Designing an antibody Fv against a bacterial immunity protein

The target is immunity protein 21 of a polymorphic toxin system, from Micromonosporaceae.

Target sequence: MRSVQSLGGPLILLPYDAVRSWTGSCGPGGEDEVDEEETEYWRVSELVRDYAEPVDAAGVQALVLANGRAPTAFMADLGLLVQVLAHGGRTPPLDRAREVLPRLEPARVTEWSCGGPGLLFDSARCGRGVHDGDGLPVALPAGRYRVSSGYWLPADDTDSSLALTTVEWLP

Starting Fv, numbered sequentially along each chain: VH: QVQLQQSGADLVRPGASVKLSCTASGFFFNLRFTHWVKQRPEQGLEWIGRIDAAIGRIKYAPKFQDKATLTADTSSNTAYLQLSSLTSEDTAVYYCGRRGHIESWGQGTTLTVSS VL: DIVMTQSQKLMSTSVGDRVSITCKASQIVDDRVAWYQQKPGQSPKPLIYLASHRNTGVPDRFTGSGSGTDFTLTINNVQSDDLADYFCLQSSKSPFTFGAGTKLELK

A model of the two together, with the target as the first chain:
């Protein structure tokens, strides 16, 4: 299963037509000579703490995931973003995510207006330099979604530690 | 939740250098920015600078750019503050902090520069 | 550098009172102001970020308000455990700068 991870900051999900408008850790014209606190990467990092959050960015409502250093995959059949925080036990983490999802009470629930099929990538990247291979495709139709986030954190290393985010289409 | 553990108190001579450390622990939360802050009773809190080790950006307050050197080891989640050419003015408590608005603070390291 | 001014160095109060601690920036900092509590021998404890958002675990009797240049930390129903130093930080522009602090003590 394909995954994406950042170098340490959040991941951002943007529709493909908005990716090039994302400035990330660069200045407005793509310049790398900029103070971090003046970047969109900084602004988004400050707004997102522990859970997935919708954030106005690049002219749309992006979905921003905490835990971007963790390898992140999308299970389209479940509408599930899985972030592997730590490996544990012998069960593959994605199989484990499928098993534990029905037992997980979400800690954060919000609504998100998705702008259409997009790319999940390191929010520190300047979008002008981001190509399809630099991120994870997330093929969600445009529309309203319920976004539910939670953690599966076992007490020891006999199971994987996961951050789970579901995106559920709202009629 | 992130916990920041700083190196222990140090007593050093004027003219020496010292390297203070700050190690993040806790699950997965990699706060890319590490800030360093100096505290003295009469001068209050002074921001020394920050490092984003993932992309190699460092910003120093102008007052500290010839005194402090910030480095980091991302494999151990440890940031370092090196202070050079120590004088009595460097006697202080030094804190590390994480996130842009400095949400998580270490316990502080007391540095005493004594002749 | 942006100067963060806390005009009152010391405030005397009583348990149960409402106290407002102010911080004024020398330039516009939008909402990029944080507030901290510090007790002797301890590291700063975060209270408020982005001018008005409470950090996790902070009682709702602590509120932050303001934008632009004028910011206020309000403590309702002061408790004896709230007696400490309070200071603001701006994170709008490097170098980041702190207020000099306001000490809250009992009358």
């Amino acid at each position: 299963m394909r995954s994406v991870q950042s170098l340490g900051g959040p991941l951002i999900l943007l529709p493909y037509d908005a990716v090039r408008s994302w400035t990330g850790s660069c200045g407005p014209g793509g310049e790398d000579e900029v103070d971090e606190e003046e970047t969109e990467y900084w602004r988004v990092s400050e707004l997102v703490r522990d859970y997935a959050e919708p954030v106005d960015a690049a002219g749309v409502q992006a979905l921003v995931l905490a835990n971007g250093r963790a390898p992140t995959a999308f299970m389209a059949d479940l509408g599930l973003l899985v972030q592997v925080l730590a490996h544990g036990g012998r069960t593959p983490p994605l199989d484990r995510a499928r098993e534990v999802l029905p037992r997980l009470e979400p800690a954060r629930v919000t609504e998100w207006s998705c702008g259409g099929p997009g790319l999940l990538f390191d929010s520190a990247r300047c979008g002008r330099g981001v190509h399809d291979g630099d991120g994870l495709p997330v093929a969600l139709p445009a529309g309203r979604y319920r976004v539910s986030s939670g953690y599966w954190l076992p007490a020891d290393d006999t199971d994987s530690s996961l951050a789970l985010t579901t995106v559920e289409w709202l009629p | 939740q992130v916990q920041l553990q700083q190196s222990g108190a140090d007593l050093v001579r004027p003219g020496a250098s010292v390297k203070l450390s700050c190690t993040a622990s806790g699950f997965f939360f990699n706060l890319r920015f590490t800030h360093w802050v100096k505290q003295r009773p009469e001068q209050g809190l002074e921001w020394i600078g920050r490092i984003d080790a993932a992309i190699g950006r460092i910003k120093y307050a102008p007052k500290f750019q010839d005194k402090a050197t910030l480095t980091a080891d991302t494999s151990s989640n440890t940031a370092y503050l090196q202070l050079s050419s120590l004088t009595s003015e460097d006697t202080a408590v030094y804190y590390c902090g994480r996130r842009g608005h400095i949400e998580s603070w270490g316990q502080g390291t007391t540095l005493t520069v004594s002749s | 550098d942006i100067v963060m001014t806390q005009s009152q160095k010391l405030m005397s109060t009583s348990v149960g009172d409402r106290v407002s601690i102010t911080c004024k920036a020398s330039q516009i900092v939008d909402d990029r102001v944080a507030w901290y509590q510090q007790k002797p021998g301890q590291s700063p404890k975060p209270l408020i970020y982005l001018a008005s958002h409470r950090n996790t675990g902070v009682p709702d009797r602590f509120t932050g308000s303001g934008s632009g240049t004028d910011f206020t930390l309000t403590i309702n129903n002061v408790q004896s455990d709230d007696l400490a130093d309070y200071f603001c930080l701006q994170s709008s522009k490097s170098p980041f700068t702190f207020g000099a602090g306001t000490k809250l003590e009992l009358k």

All structures and binding effects described here are computed, and none has been measured.

The first candidate combines VH F28Y with VH R50N and is predicted to bind far worse than the starting design. Originally, VH F28 rests against target N67, L85 and Y151, while VH R50 forms a salt bridge with target E37 and lies against W42. The altered Fv cannot be placed reliably on the target. Losing the charge pair is a plausible cause, but the two substitutions cannot be separated. The starting sequence remains the working design.

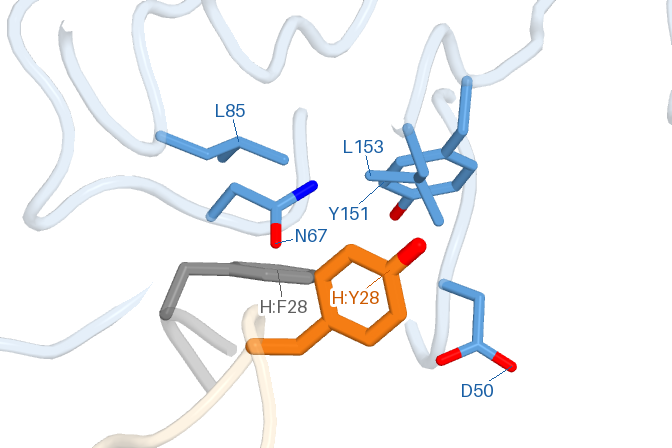
VH F28Y near target N67, L85 and Y151, with the old side chain in gray, the new one in orange and target residues in blue. Here and below, any dashes link polar atoms that lie close in one sampled model; the text goes by what most predictions agree on, which may be fewer bonds.

VH N30L with VL S92D is expected to reduce affinity. The leucine keeps the asparagine's contact with target G8 and also reaches R69, while VL residue 92 only grazes target E37 in either form. Elsewhere, VH G100 and H101 lose their hydrogen bonds to target E46. That loss, or placing an acid near E37, may outweigh the contacts gained, and neither substitution is kept.

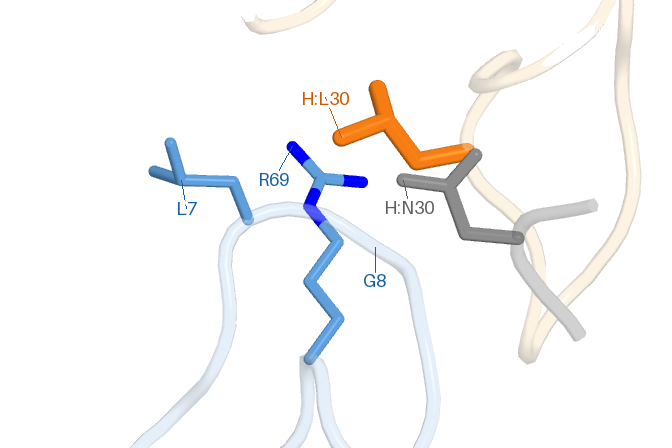
VH N30L beside target L7, G8 and R69.

A candidate carrying VH A54G and VL S92Y is predicted to bind better. The contacts do not explain why: glycine gives up most of alanine's contact with target L7, the tyrosine stays as peripheral to target E37 as the serine, and VH F28 loses touch with target N67. Both substitutions enter the working design.

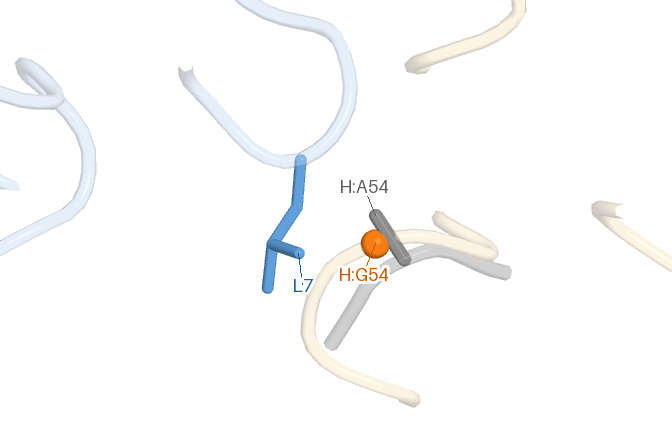
VH A54G next to target L7.

Pairing VH F33Y with VL T56V is predicted to diminish binding. VH F33 nestles against target E36, Y41 and W42, and tyrosine keeps these neighbors while adding a hydrogen bond to E36. The valine loses the threonine's faint contact with target R49 and D50. Burying a hydroxyl may cost more than its new bond repays, although the VL change could also be responsible. The pair is dropped.

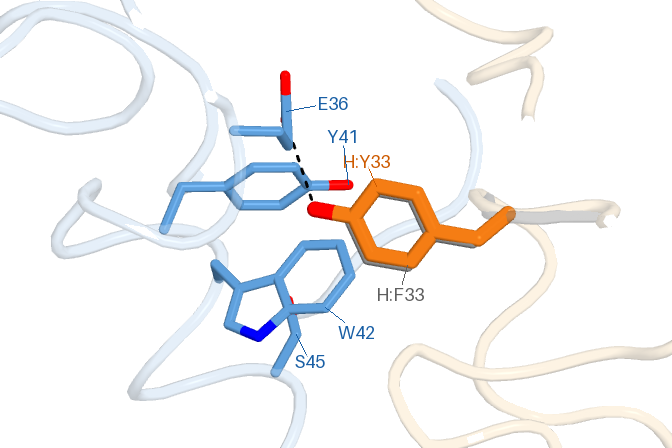
VH F33Y among target E36, Y41, W42 and S45.

With VH F33K and VH K59Q, the Fv is predicted to bind far worse. Lysine replaces the ring lying against target E36, Y41 and W42, and glutamine removes the charge that pairs with target D35. No dependable model of the complex emerges. Lost aromatic packing and a lost salt bridge are both reasonable suspects, and the working design stands.

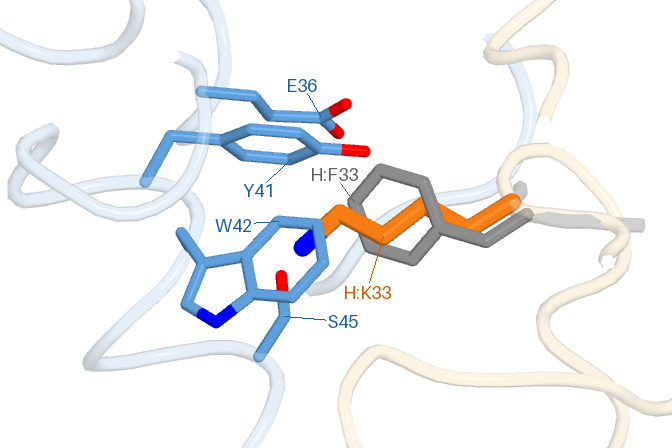
VH F33K with target E36, Y41, W42 and S45.

VH F28R together with VH R57L is expected to reduce affinity sharply. In the working design, VH F28 contacts target Y151, while VH R57 forms a salt bridge with target E36 and hydrogen bonds to the backbone of S25 and D32. A leucine side chain can supply none of those polar interactions, which may explain the result, but the new binding arrangement is too uncertain to read. Both are discarded.

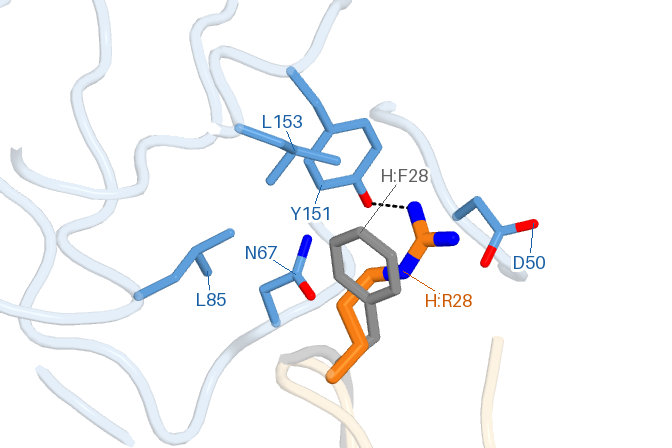
VH F28R near target D50, N67, L85, Y151 and L153.

The combination of VH F27L and VH F28W leaves predicted binding about the same. VH residue 27 trades target L153 and S161 for L85, and VH residue 28 trades target Y151 for N67, L85 and L153. This largely hydrophobic patch seems to accept different nonpolar side chains without a clear preference. The working design keeps its phenylalanines.

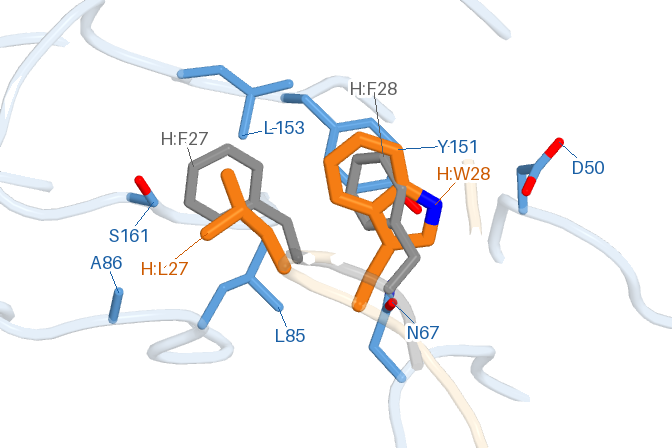
VH F27L and F28W around target N67, L85, Y151, L153 and S161.

Next come VH D52E and VH G100D, which together are predicted to bind worse. VH residue 52 stays close to the like charge of target E36. The aspartate at VH 100 gains contact with target W42 and bonds to the backbone of E46, but brings a negative charge to that glutamate. Meanwhile, VH F33 loses target Y41, and VH R57 loses its bonds to the target backbone. Crowding acids against an acidic surface probably contributes, and neither is retained.

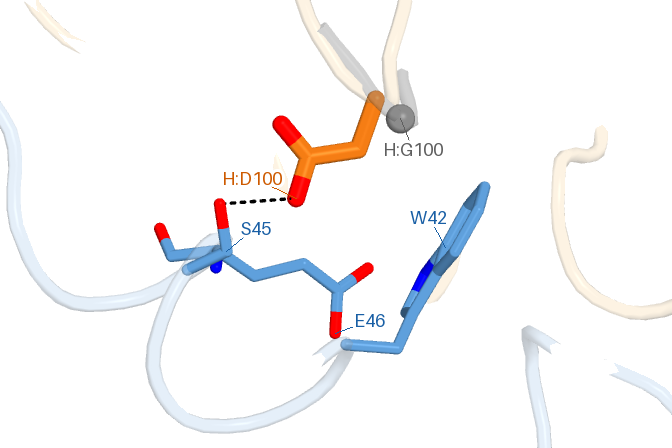
VH G100D facing target W42, S45 and E46.

On its own, VL Y49K is predicted to diminish binding greatly. This framework tyrosine lies against target R49 and hydrogen bonds to it, whereas lysine puts a positive charge beside the arginine. Exchanging a favorable contact for repulsion is the likely cause, perhaps compounded by loss of the salt bridge between VH R57 and target E36. The tyrosine stays.

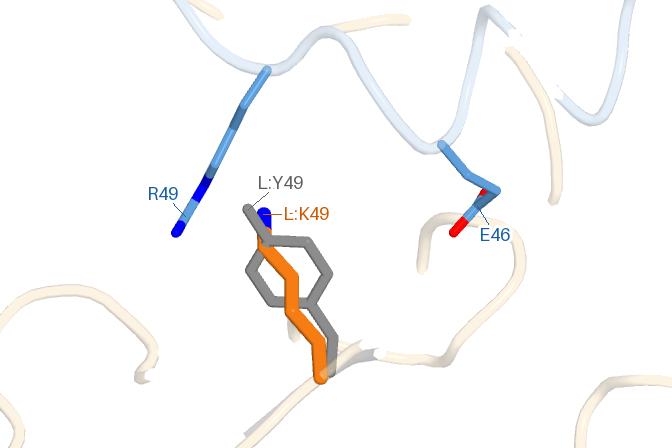
VL Y49K beside target E46 and R49.

The single substitution VL S94N is expected to reduce affinity. Serine hydrogen bonds to target E37 through both its backbone and its hydroxyl, while asparagine merely brushes target D35 and E37. VH R57 again loses its salt bridge. The short hydroxyl side chain appears to fit a geometry that the longer amide cannot, and serine is retained.

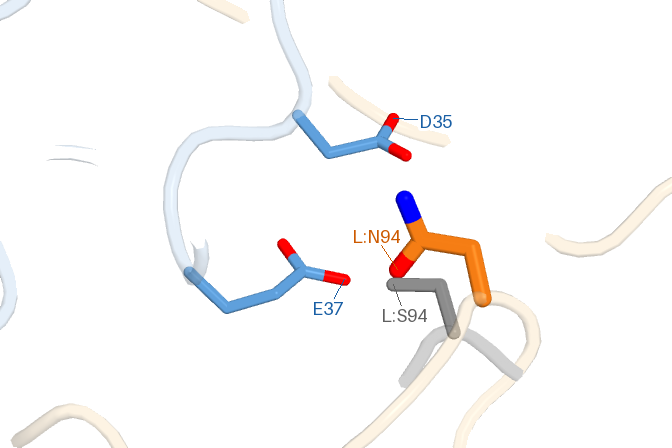
VL S94N near target D35 and E37.

The candidate with VH F28L and VH E103F is predicted to bind much worse. Leucine keeps the contact with target Y151 and adds L85. The new phenylalanine rests against target R49 but cannot replace the glutamate's salt bridge to it. That missing charge pair looks the likelier cause, though neither substitution is tested alone. The working design is unchanged.

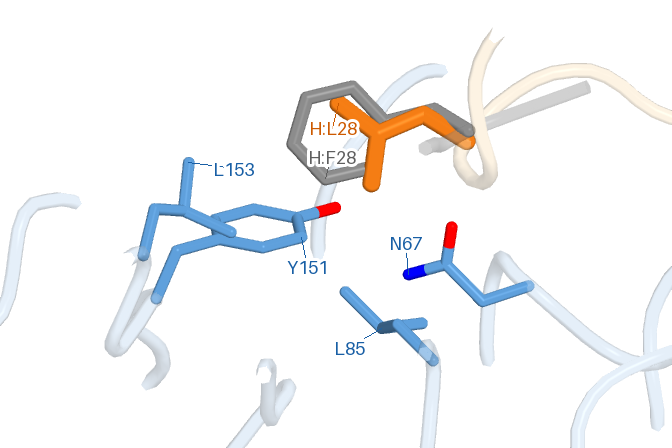
VH F28L among target N67, L85, Y151 and L153.

VH G100N alone is predicted to boost binding. Glycine offers only a backbone hydrogen bond to target E46, whereas asparagine fits against target W42, S45 and E46 and bonds to the backbone of W42. VL L50 also gains contact with E46. These gains apparently outweigh the loss of the VH R57 salt bridge and of a VH H101 backbone bond to E46. A neutral amide may suit this helix better than the earlier aspartate, although that candidate also carries VH D52E. The asparagine joins the working design.

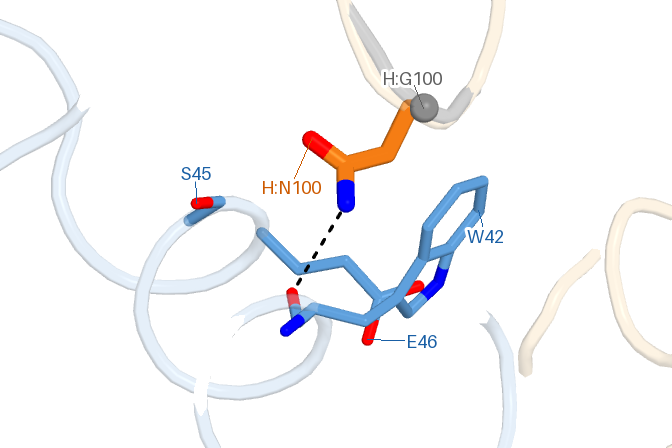
VH G100N facing target W42, S45 and E46.

Introducing VH R32Q and VH G54N is expected to enhance affinity. Glutamine keeps the arginine's contacts with target G8, G9 and Y41, gives up L7, and hydrogen bonds to S45 instead of Y41. Where glycine hardly reaches target L7, asparagine lies against it and bonds to its backbone, as well as to target Y41 and D122. The substitutions may be complementary, with one taking over partners the other releases, so neither earns sole credit. Both are carried forward.

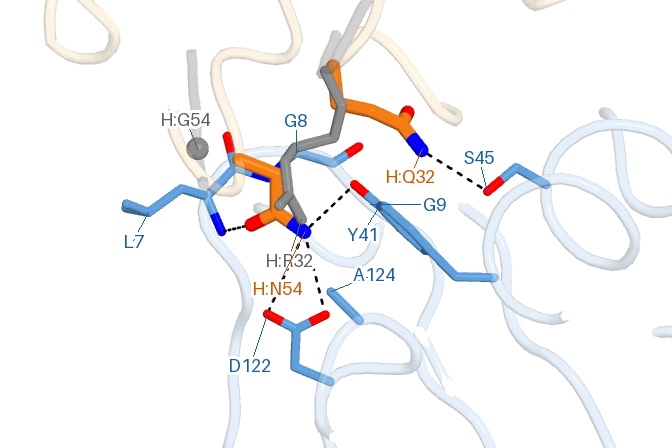
VH R32Q and G54N with target L7, G8, G9, Y41, S45 and D122.

VH F29Y with VH L31V makes no appreciable difference to predicted affinity. Either ring at VH 29 only skims the target near N67. VH residue 31 bonds to target G8 backbone to backbone, which presumably explains why valine serves as well as leucine. Neither substitution is adopted.

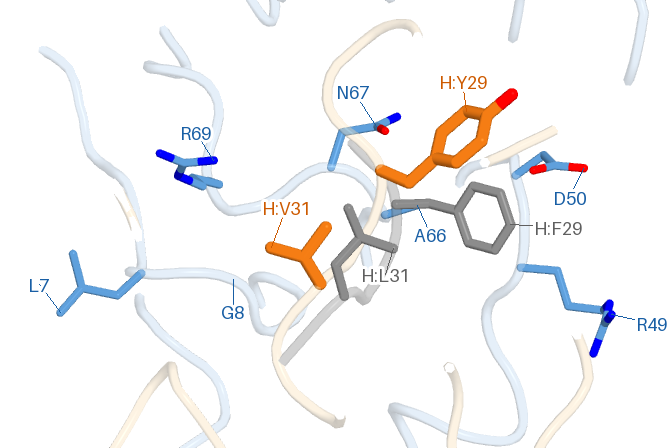
VH F29Y and L31V near target G8, R49, D50 and N67.

The best design overall carries VH R32Q, VH A54N (by way of glycine), VH G100N and VL S92Y, and it is predicted to bind far better than the start.

Final Fv: VH: QVQLQQSGADLVRPGASVKLSCTASGFFFNLQFTHWVKQRPEQGLEWIGRIDANIGRIKYAPKFQDKATLTADTSSNTAYLQLSSLTSEDTAVYYCGRRNHIESWGQGTTLTVSS VL: DIVMTQSQKLMSTSVGDRVSITCKASQIVDDRVAWYQQKPGQSPKPLIYLASHRNTGVPDRFTGSGSGTDFTLTINNVQSDDLADYFCLQSYKSPFTFGAGTKLELK

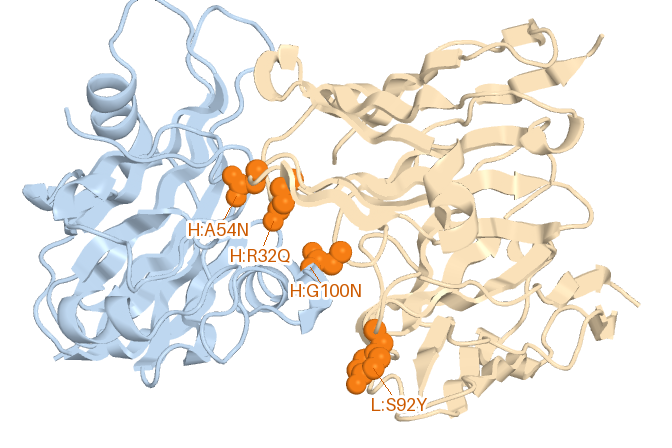
The whole final complex, with the target in pale blue, the Fv in pale orange and side chains that differ from the start as orange spheres.

The predictions favor a binder that matches this target's charges locally. The acidic target stretch D35, E36 and E37 is met by basic side chains at VH 59, 57 and 50, with a small hydroxyl at VL 94 also holding E37. Target R49 calls for different partners: an acid at VH 103 and a tyrosine at VL 49. Around target Y41 and W42, the favored design keeps phenylalanines at VH 33 and VL 96. It places neutral amides at VH 32, 54 and 100, where they can pack and hydrogen bond along the target's L7 to G9 loop and its Y41 to E46 helical face.

The predictions argue against removing the salt-bridging residues, putting lysine beside target R49, adding acid near the target's glutamates, or making VH 33 more polar, although several of these lessons rest on paired substitutions. Conservative hydrophobic or aromatic exchanges at VH 27, 28, 29 and 31 can be tolerated, but show no predicted gain.